Mutating an antibody Fv against ribosomal protein L7

The target is 50S ribosomal protein L7 from the Terrabacteria group, or possibly one domain of it: MSKHVPERMCVACRRRRPKGELLRLLLTTAGVEIDPTGKKPGRGAYVCKDSPECWEEKKLRRFAKGQAKALSEALRAFFA

The starting Fv, numbered sequentially along its heavy (H:) and light (L:) chains, with target residues left unprefixed below: VH: QVQLQESGAEVMKPGASVKISCKATGYKIEDYPMEWMKQRPGGGLEYIGEIHLYIGFIYYNEKFKGKATFTADTSSNTAYMQLSSLTSEDSAVYYCARGDHDDDYWGQGTTLTVSS VL: DIELTQSPATLSVTPGDSVSLSCRASQSISDVLHWYQQKSHEPPRLLIKYADTLESGIPSRFSGSGSGTDFTLSINSVETEDFGMYFCGQDFKYPTTFGGGTKLEIK

Predicted starting complex, target first:
């Protein structure tokens, strides 16, 4: 029997998806970090793992602001 | 098409509180961060902080912790900043701005005068 | 906090001159530096984003350059409507900070 899997909203496309289909991001005062294990403390945001359109700088700006370009590059590198 | 309309100028006494509104049209405020800035006479800009309704994140510049409080009402598409315990140092123009830098949208500014 | 130091504080020029305004960051901010123009009694207006990208609707006589800590706003052949205040701002790290401004005035 599968457990109910919590859903989260992708910050780029705004779709609600099972948490396992999303990569966790941390927004901190030091910047945005990728948290692939999901275990780091802090307030998390999420982005789709399987949708390169969600890694586009423009779609990340409303979340990451001036860090959106660096985040886009990091996500593309992470999933490369 | 996108506009940020701030509430009108305010004249307040020291020790009071004021709530400045920023009504957005042309987009939903939960979709983008909203930044707040202070500009005193002499022209310097200070960042007060920002609210990200979508992710439930609020950041206050350390200088303004305890002074400024951000709220929002999604049903009226309006962001608010409350300033408490007003002093003459709070006399300034206050701006709201959409914080994504993909497009440039600022409120017209709200002049606050704190006088005895 | 990341400090942005603008120089000069005031730049007096004749229309038609070409000018450069400097903004220096206290630590590397990559290309995450934005330039704003502000005229009296108006909100700031974005001119250049991410160091070198011209905002839509801004005349091509404006350009930006730099990366890391040293940034320049250039105006080729200043026009009378260009006089006013210019600020740089960074949002690479919290808190967002602004430079002190450069006043561009008629000589």
């Amino acid at each position: 029997m599968s457990k109910h899997v919590p859903e989260r909203m992708c910050v780029a496309c705004r779709r609600r998806r099972p948490k396992g289909e999303l990569l966790r991001l941390l927004l901190t005062t030091a910047g945005v970090e990728i948290d692939p294990t999901g275990k780091k403390p802090g307030r998390g945001a999420y982005v789709c793992k399987d949708s390169p359109e969600c890694w586009e700088e423009k779609k990340l700006r409303r979340f990451a602001k001036g860090q959106a370009k660096a985040l886009s590059e990091a996500l593309r590198a992470f999933f490369a | 098409q996108v506009q940020l309309q701030e509430s009108g100028a305010e004249v307040m006494k020291p020790g009071a509180s004021v709530k400045i509104s920023c009504k957005a049209t042309g987009y939903k405020i939960e979709d983008y961060p909203m930044e707040w800035m202070k500009q005193r006479p002499g022209g310097g800009l200070e960042y007060i902080g920002e609210i990200h309704l979508y992710i439930g994140f609020i950041y206050y510049n350390e200088k303004f912790k305890g002074k400024a409080t951000f709220t929002a009402d999604t049903s009226s598409n309006t962001a608010y900043m409350q300033l408490s315990s007003l002093t003459s140092e709070d006399s300034a123009v206050y701006y709201c701005a959409r914080g994504d830098h993909d497009d440039d949208y600022w409120g017209q500014g709200t002049t606050l005068t704190v006088s005895s | 906090d990341i400090e942005l130091t603008q120089s000069p504080a005031t730049l007096s020029v004749t229309p038609g001159d070409s000018v450069s305004l400097s903004c220096r960051a206290s630590q590397s901010i990559s290309d995450v530096l934005h330039w704003y123009q502000q005229k009296s009694h108006e909100p700031p207006r974005l001119l250049i984003k991410y160091a070198d990208t011209l905002e839509s609707g801004i005349p091509s006589r404006f350009s930006g350059s730099g990366s890391g800590t040293d940034f320049t706003l250039s105006i080729n052949s200043v026009e009378t409507e260009d006089f006013g205040m210019y600020f740089c701002g960074q949002d690479f790290k919290y808190p967002t900070t602004f430079g002190g401004g450069t006043k561009l005035e008629i000589k």

All structures and binding effects here are model predictions, not experimental findings.

What is the binding outcome of H:Gly56Tyr + H:Tyr59Glu + H:Gly99Leu?

Prediction: A reduction. In the starting design, H:Tyr59 of CDR-H2 rests against Thr29, while the glycines at H:56 and H:99 graze Arg43 and Lys65. The candidate cannot be placed reliably on the target, so its contacts are unknown. Crowding where the glycines were and loss of the ring are both plausible causes.

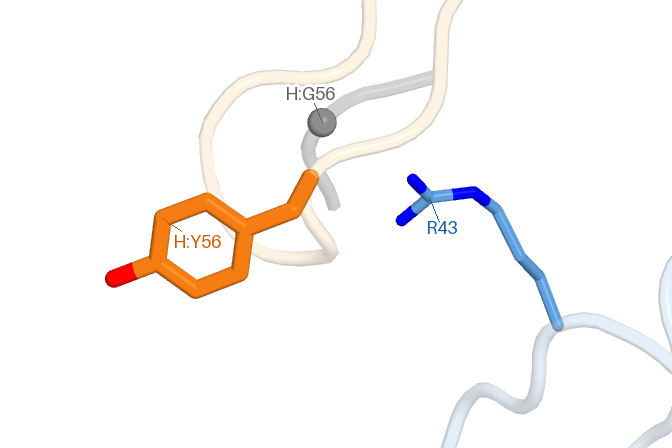
H:Gly56Tyr beside Arg43, with the old side chain gray, the new one orange and target residues blue. In every panel, a dashed line is a polar contact in that particular model; the discussion ignores those that don't recur across predictions.

How does H:Ile55Leu + L:Tyr50Asp + L:Tyr94Leu affect affinity?

Prediction: Affinity decreases. H:Ile55 originally meets the hydrophobic Leu27 and Phe63, L:Tyr50 in CDR-L2 covers Gly66, and L:Tyr94 in CDR-L3 touches Thr29. No dependable binding mode emerges, though removing both rings may cost useful surface.

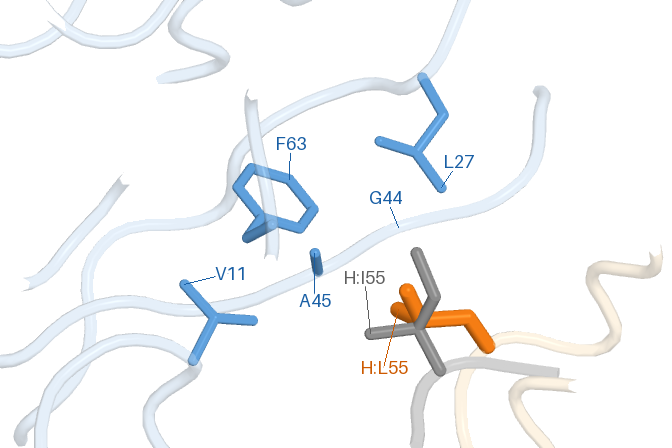
H:Ile55Leu among Val11, Leu27 and Phe63.

Does the binder attach better after H:Pro33Leu?

Prediction: No, about as before. The CDR-H1 proline lies against Arg62 and Lys65, and leucine keeps only Lys65. The proline ring seems dispensable, but with no gain the starting design stays.

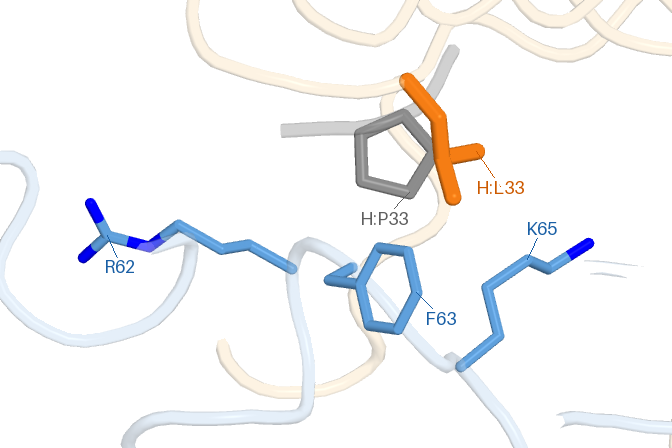
H:Pro33Leu near Arg62, Phe63 and Lys65.

What comes of H:Pro33Gly + H:Tyr54Arg + H:Asp102Trp?

Prediction: Weaker binding. H:Tyr54 in CDR-H2 starts against Met9 and Val11, hydrogen bonding to the Met9 backbone, and H:Asp102 in CDR-H3 forms a salt bridge with Arg61. The candidate's position is uncertain. Removing an acid and adding arginine probably suits this basic surface poorly, and glycine may loosen CDR-H1.

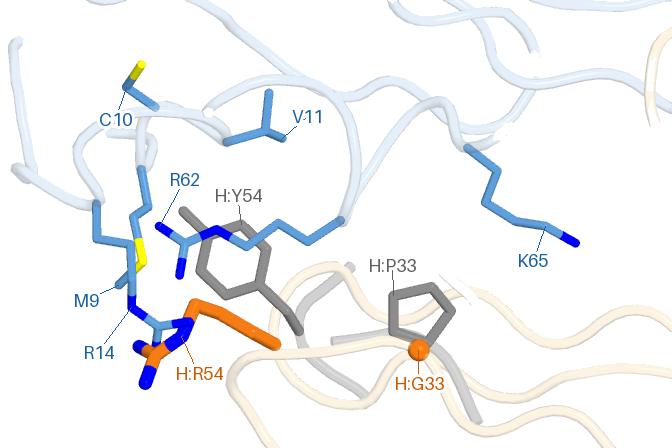
H:Tyr54Arg and H:Pro33Gly overlaid on the earlier pose, near Met9, Val11, Arg62 and Lys65.

What effect does H:Tyr32Phe + H:Tyr54Arg + H:Phe57Leu have on affinity?

Prediction: Affinity falls. The original rings contact Arg62, the Met9 and Val11 patch, and Leu27, respectively. The model offers no trustworthy arrangement afterward. Arginine beside a hydrophobic patch is again suspect, but it is never tested alone.

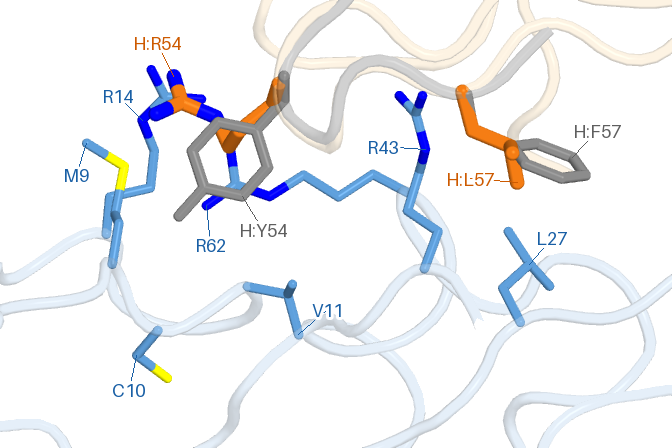
H:Tyr54Arg and H:Phe57Leu overlaid on the earlier pose, near Met9, Val11 and Leu27.

Is attachment stronger with H:Ile55Glu + L:Tyr50Phe + L:Asp91Glu?

Prediction: No, it is weaker. L:Asp91 in CDR-L3 initially hydrogen bonds to the backbone of Gly66, the residue under L:Tyr50. The new contacts cannot be read with confidence. One possible cost is putting a charge where H:Ile55 meets Leu27 and Phe63.

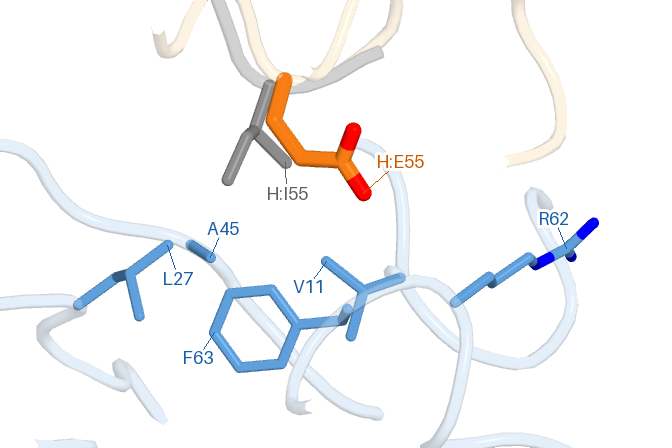
H:Ile55Glu overlaid on the earlier pose, near Leu27 and Phe63.

What is the outcome of H:Asp102Asn + L:Asp31Gln + L:Phe92Tyr?

Prediction: A reduction in binding. The aspartates pair with Arg61 and Lys69, both in target helices, while L:Phe92 only brushes Gln67. The candidate finds no clear placement. Neutral amides cannot form salt bridges, which may explain the loss.

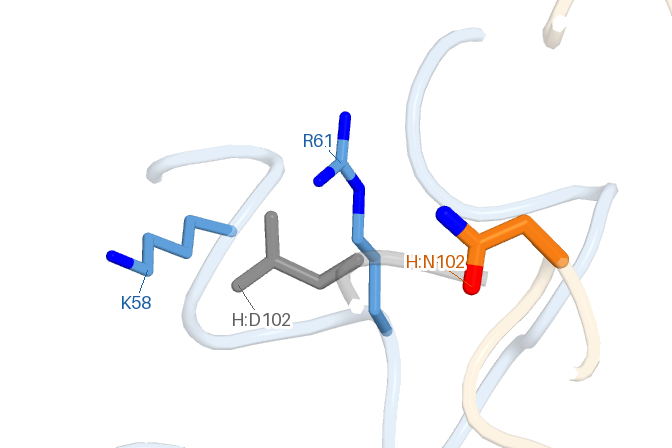
H:Asp102Asn overlaid on the earlier pose, near Lys58 and Arg61.

How does affinity respond to H:Tyr32Pro + H:Glu50Tyr + L:Tyr50His?

Prediction: It decreases. Beforehand, H:Glu50 forms a salt bridge with Lys65, and the tyrosines lean on Arg62 and Gly66. The resulting complex is too uncertain to interpret, though the lost charge or a proline distorting CDR-H1 could be responsible.

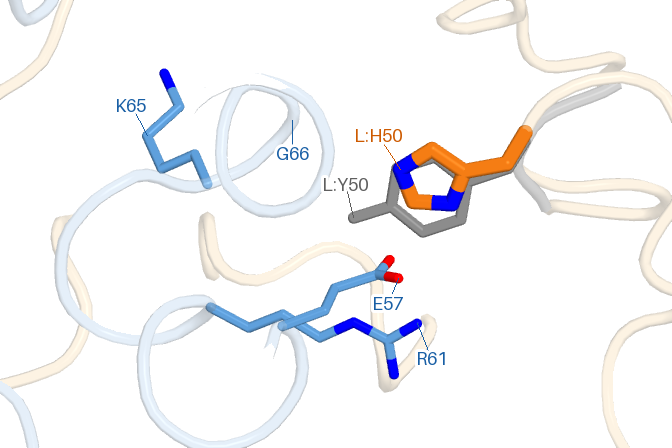
L:Tyr50His near Arg61, Lys65 and Gly66.

Does H:Tyr54Thr + H:Phe57Leu + L:Tyr50Phe help the binder attach?

Prediction: No, it attaches less well. The model cannot settle on a placement. Threonine and leucine offer less surface than the rings that met Met9, Val11 and Leu27, a likelier cost than the missing hydroxyl near Gly66. The starting sequence remains the best design so far.

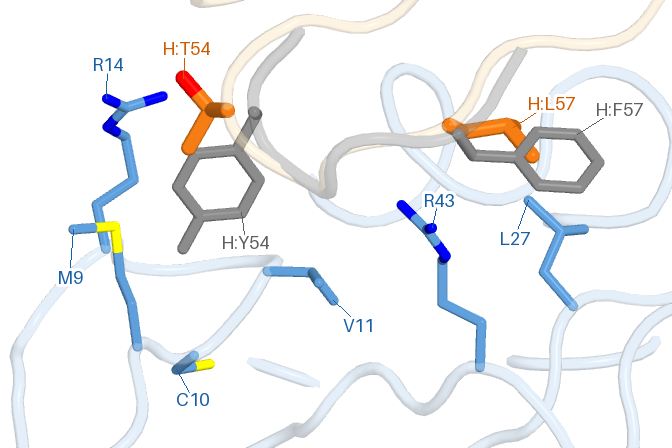
H:Tyr54Thr and H:Phe57Leu overlaid on the earlier pose, near Met9, Val11 and Leu27.

What is the binding outcome of L:Val32Tyr?

Prediction: A large improvement. Valine at this CDR-L1 position reaches only Gly66. Tyrosine spans Arg61, Lys65 and Gly66 and hydrogen bonds to the Lys65 backbone. A broad ring can lie along the hydrocarbon parts of arginine and lysine and approach glycine closely, which probably explains the gain.

The binder also shifts. The H:Asp31 backbone bonds to Arg14 and L:Phe92 settles against Gly66, while H:Pro33 leaves Arg62, H:Glu50 loses its Lys65 salt bridge, and H:Tyr54 loses its Met9 hydrogen bond. This becomes the best design so far.

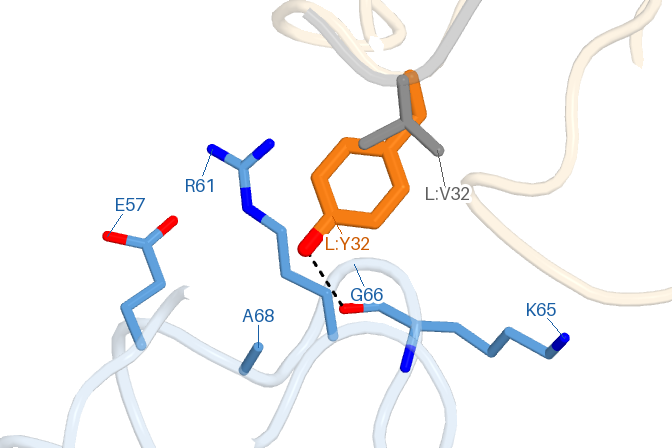
L:Val32Tyr near Arg61, Lys65 and Gly66, with the old binder overlaid on the new pose.

How does H:Gly56Asp + H:Asp100Glu + L:Tyr32Trp affect affinity?

Prediction: Affinity decreases sharply. H:Asp56 adds a salt bridge to Arg43, H:Glu100 contacts Arg62 more fully, and tryptophan keeps the tyrosine's neighbors without its hydrogen bond. The binder moves again, bringing H:Glu35 and H:Glu50 into salt bridges with Lys65. However, H:Asp31 parts from Arg16, H:Tyr32 from Arg14, and H:Ile55 from Leu27. Added charge pairs apparently do not ensure a better fit, and the mutations are dropped.

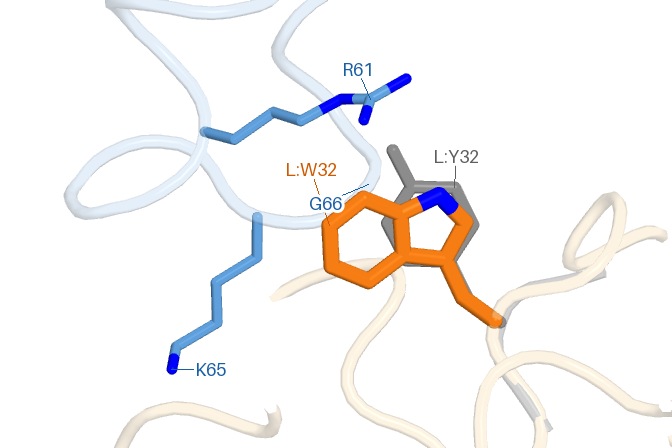
L:Tyr32Trp near Arg61, Lys65 and Gly66, with the old binder overlaid on the new pose.

Does the binder attach better after H:Pro33Ile + H:Ile55Asn + L:Asp91Glu?

Prediction: Yes, it attaches better. H:Ile33 reaches Arg62, where proline had only skimmed Arg14. H:Asn55 gives up isoleucine's contacts with Leu27, Gly44 and Ala45, but bonds to Arg43 through its own backbone and to the backbone of Gly44. A small amide plausibly suits this edge of a target strand.

L:Glu91 loses the aspartate's salt bridges to Arg62 and Lys65, while H:Glu50 regains Lys65 and H:Phe57 leaves Thr29. The credit cannot be divided, and all three mutations enter the best design so far.

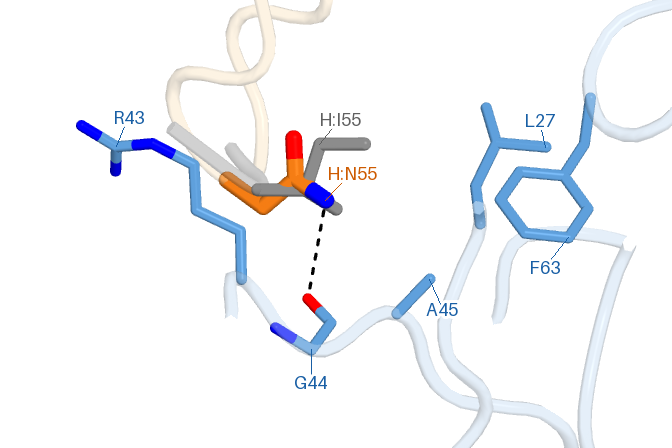
H:Ile55Asn near Leu27, Arg43, Gly44 and Ala45.

What comes of H:Asp31Ser + H:Asp100Asn + L:Tyr50Met?

Prediction: No meaningful shift. Serine retains the backbone bond to Arg14 but loses Met9 and the Arg16 salt bridge. H:Asn100 drops faint contacts with Arg14 and Arg62. Methionine takes the tyrosine's place against Arg61, which loses its pairing with L:Asp31. The contacts do not explain why these losses cost so little, and the candidate is not kept.

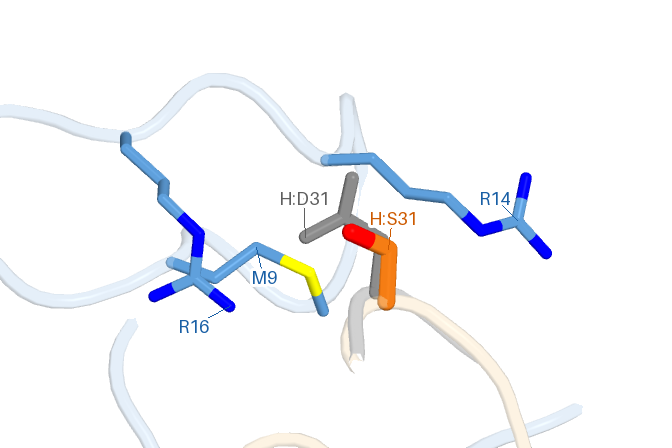
H:Asp31Ser beside Met9, Arg14 and Arg16.

What effect does H:Tyr54Phe have on affinity?

Prediction: No discernible effect. Phenylalanine covers Met9 and Val11 as tyrosine does, and H:Glu50 picks up a salt bridge with Arg62. The hydroxyl appears unnecessary in this pose. Tyrosine stays.

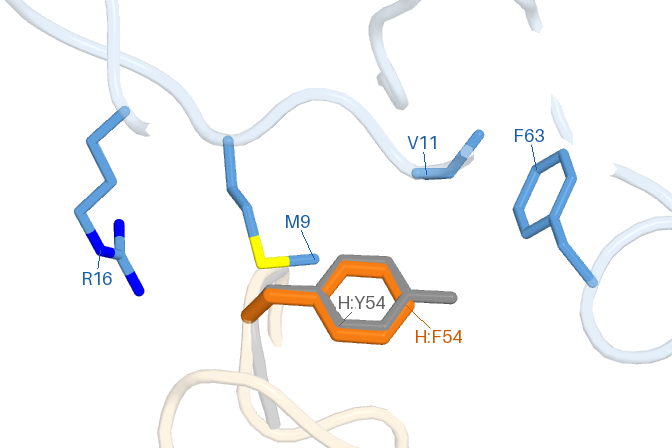
H:Tyr54Phe beside Met9 and Val11.

Is attachment stronger with H:Tyr54Leu + H:Asp100Tyr + L:Glu91Gly?

Prediction: No, it is much weaker. Leucine makes no lasting contact where the ring met Met9 and Val11. H:Tyr100 lies against Arg62, H:Phe57 regains Thr29, and L:Gly91 loses a faint touch on Arg62. Losing the ring is a plausible cause, but two acids also disappear. The best design so far stands.

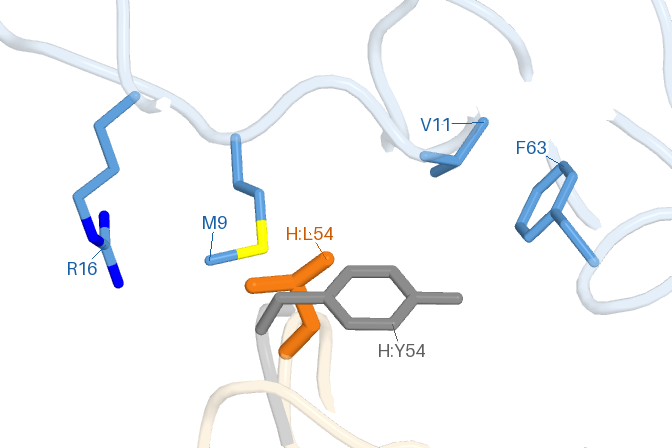
H:Tyr54Leu near Met9, Val11 and Phe63.

What is the binding outcome of L:Tyr32Phe?

Prediction: Little change. Phenylalanine still spans Arg61, Lys65 and Gly66 without the hydrogen bond to the Lys65 backbone. This suggests that the gain over valine comes mainly from the ring. Tyrosine is retained.

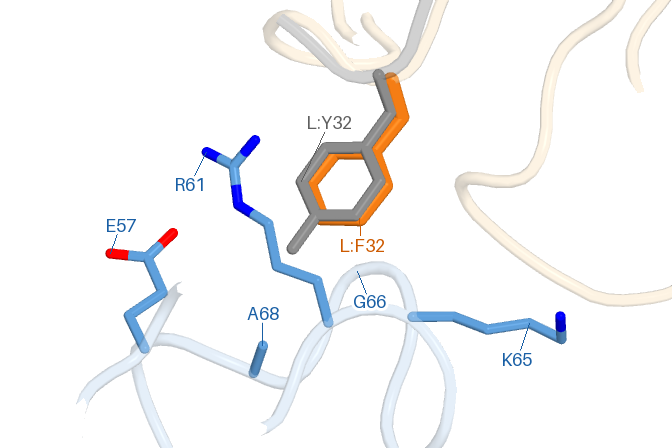
L:Tyr32Phe beside Arg61, Lys65 and Gly66.

How does affinity respond to H:Tyr32Lys + H:Ile33Phe + H:Asn55Tyr?

Prediction: It falls steeply. Lysine puts a positive charge near Arg14, where tyrosine had rested. H:Tyr55 trades the hydrogen bonds at Arg43 and Gly44 for contact with Val11 and Ala45, while H:Tyr54 loses Val11. H:Phe33 keeps Arg62, and H:Glu50 switches from Lys65 to Arg62. Repulsion and lost hydrogen bonds may both contribute, and none of these mutations is kept.

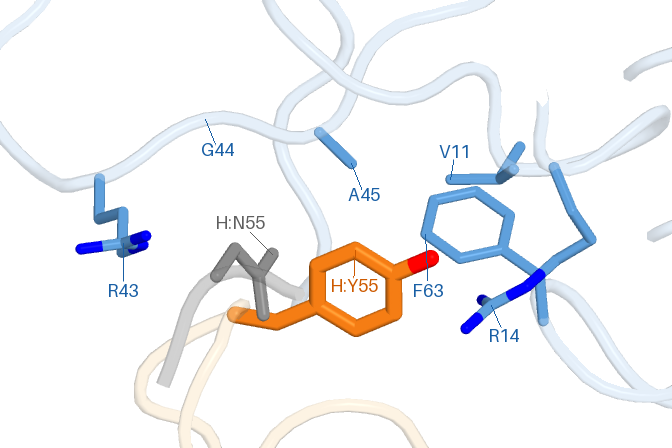
H:Asn55Tyr near Val11, Arg43, Gly44 and Ala45.

Does the binder attach better after H:Gly99Pro + L:Asp31Glu + L:Tyr50Ala?

Prediction: Yes, it attaches better. Proline loses glycine's backbone bond to Arg62, L:Glu31 exchanges the Arg61 salt bridge for a place near the like-charged Glu57, and alanine still touches Arg61. These local changes do not explain the gain.

Elsewhere, H:Asp104 pairs with Arg62, H:Phe57 returns to Thr29, and L:Tyr32 moves its hydrogen bond from Lys65 to Glu57. Proline may stiffen CDR-H3 and alanine may make room, but neither is tested alone. All three mutations are carried forward.

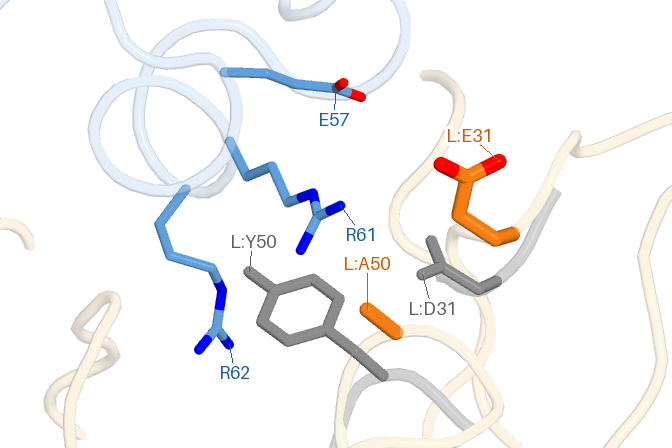
L:Tyr50Ala and L:Asp31Glu near Glu57, Arg61 and Arg62.

The overall best design carries H:Pro33Ile + H:Ile55Asn + H:Gly99Pro + L:Asp31Glu + L:Val32Tyr + L:Tyr50Ala + L:Asp91Glu. Its interface is modelled with confidence, and it is predicted to bind far better than the start.

Its sequence: VH: QVQLQESGAEVMKPGASVKISCKATGYKIEDYIMEWMKQRPGGGLEYIGEIHLYNGFIYYNEKFKGKATFTADTSSNTAYMQLSSLTSEDSAVYYCARPDHDDDYWGQGTTLTVSS VL: DIELTQSPATLSVTPGDSVSLSCRASQSISEYLHWYQQKSHEPPRLLIKAADTLESGIPSRFSGSGSGTDFTLSINSVETEDFGMYFCGQEFKYPTTFGGGTKLEIK

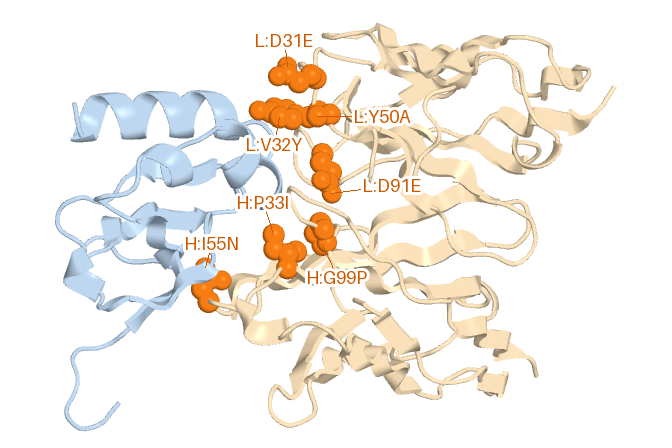
The whole final complex, with the target pale blue, the binder pale orange and side chains that differ from the start as orange spheres.

For this target, the predictions most clearly favor a tyrosine or phenylalanine ring at L:32, against Arg61 and Gly66. Either ring also serves at H:54, over Met9 and Val11. The best design keeps further aromatics at H:32 against Arg14, H:57 against Leu27 and Thr29, H:59 and L:94 against Thr29, and L:92 against Gly66. A small polar asparagine at H:55 and alanine at L:50 fit well, though their support comes only from combined mutations.

Acids meet the target's basic residues: H:Asp31 pairs with Arg16, H:Asp100 with Arg14, H:Glu50 with Lys65, and H:Asp104 and L:Glu91 with Arg62. Some appear expendable, and extra salt bridges do not guarantee a predicted gain.

The predictions argue against positive charge near Arg14, nonaromatic residues at H:54, and bulky or charged replacements at H:55 and H:56. These warnings all come from candidates with several mutations, so they are less certain than the preference for a ring at L:32.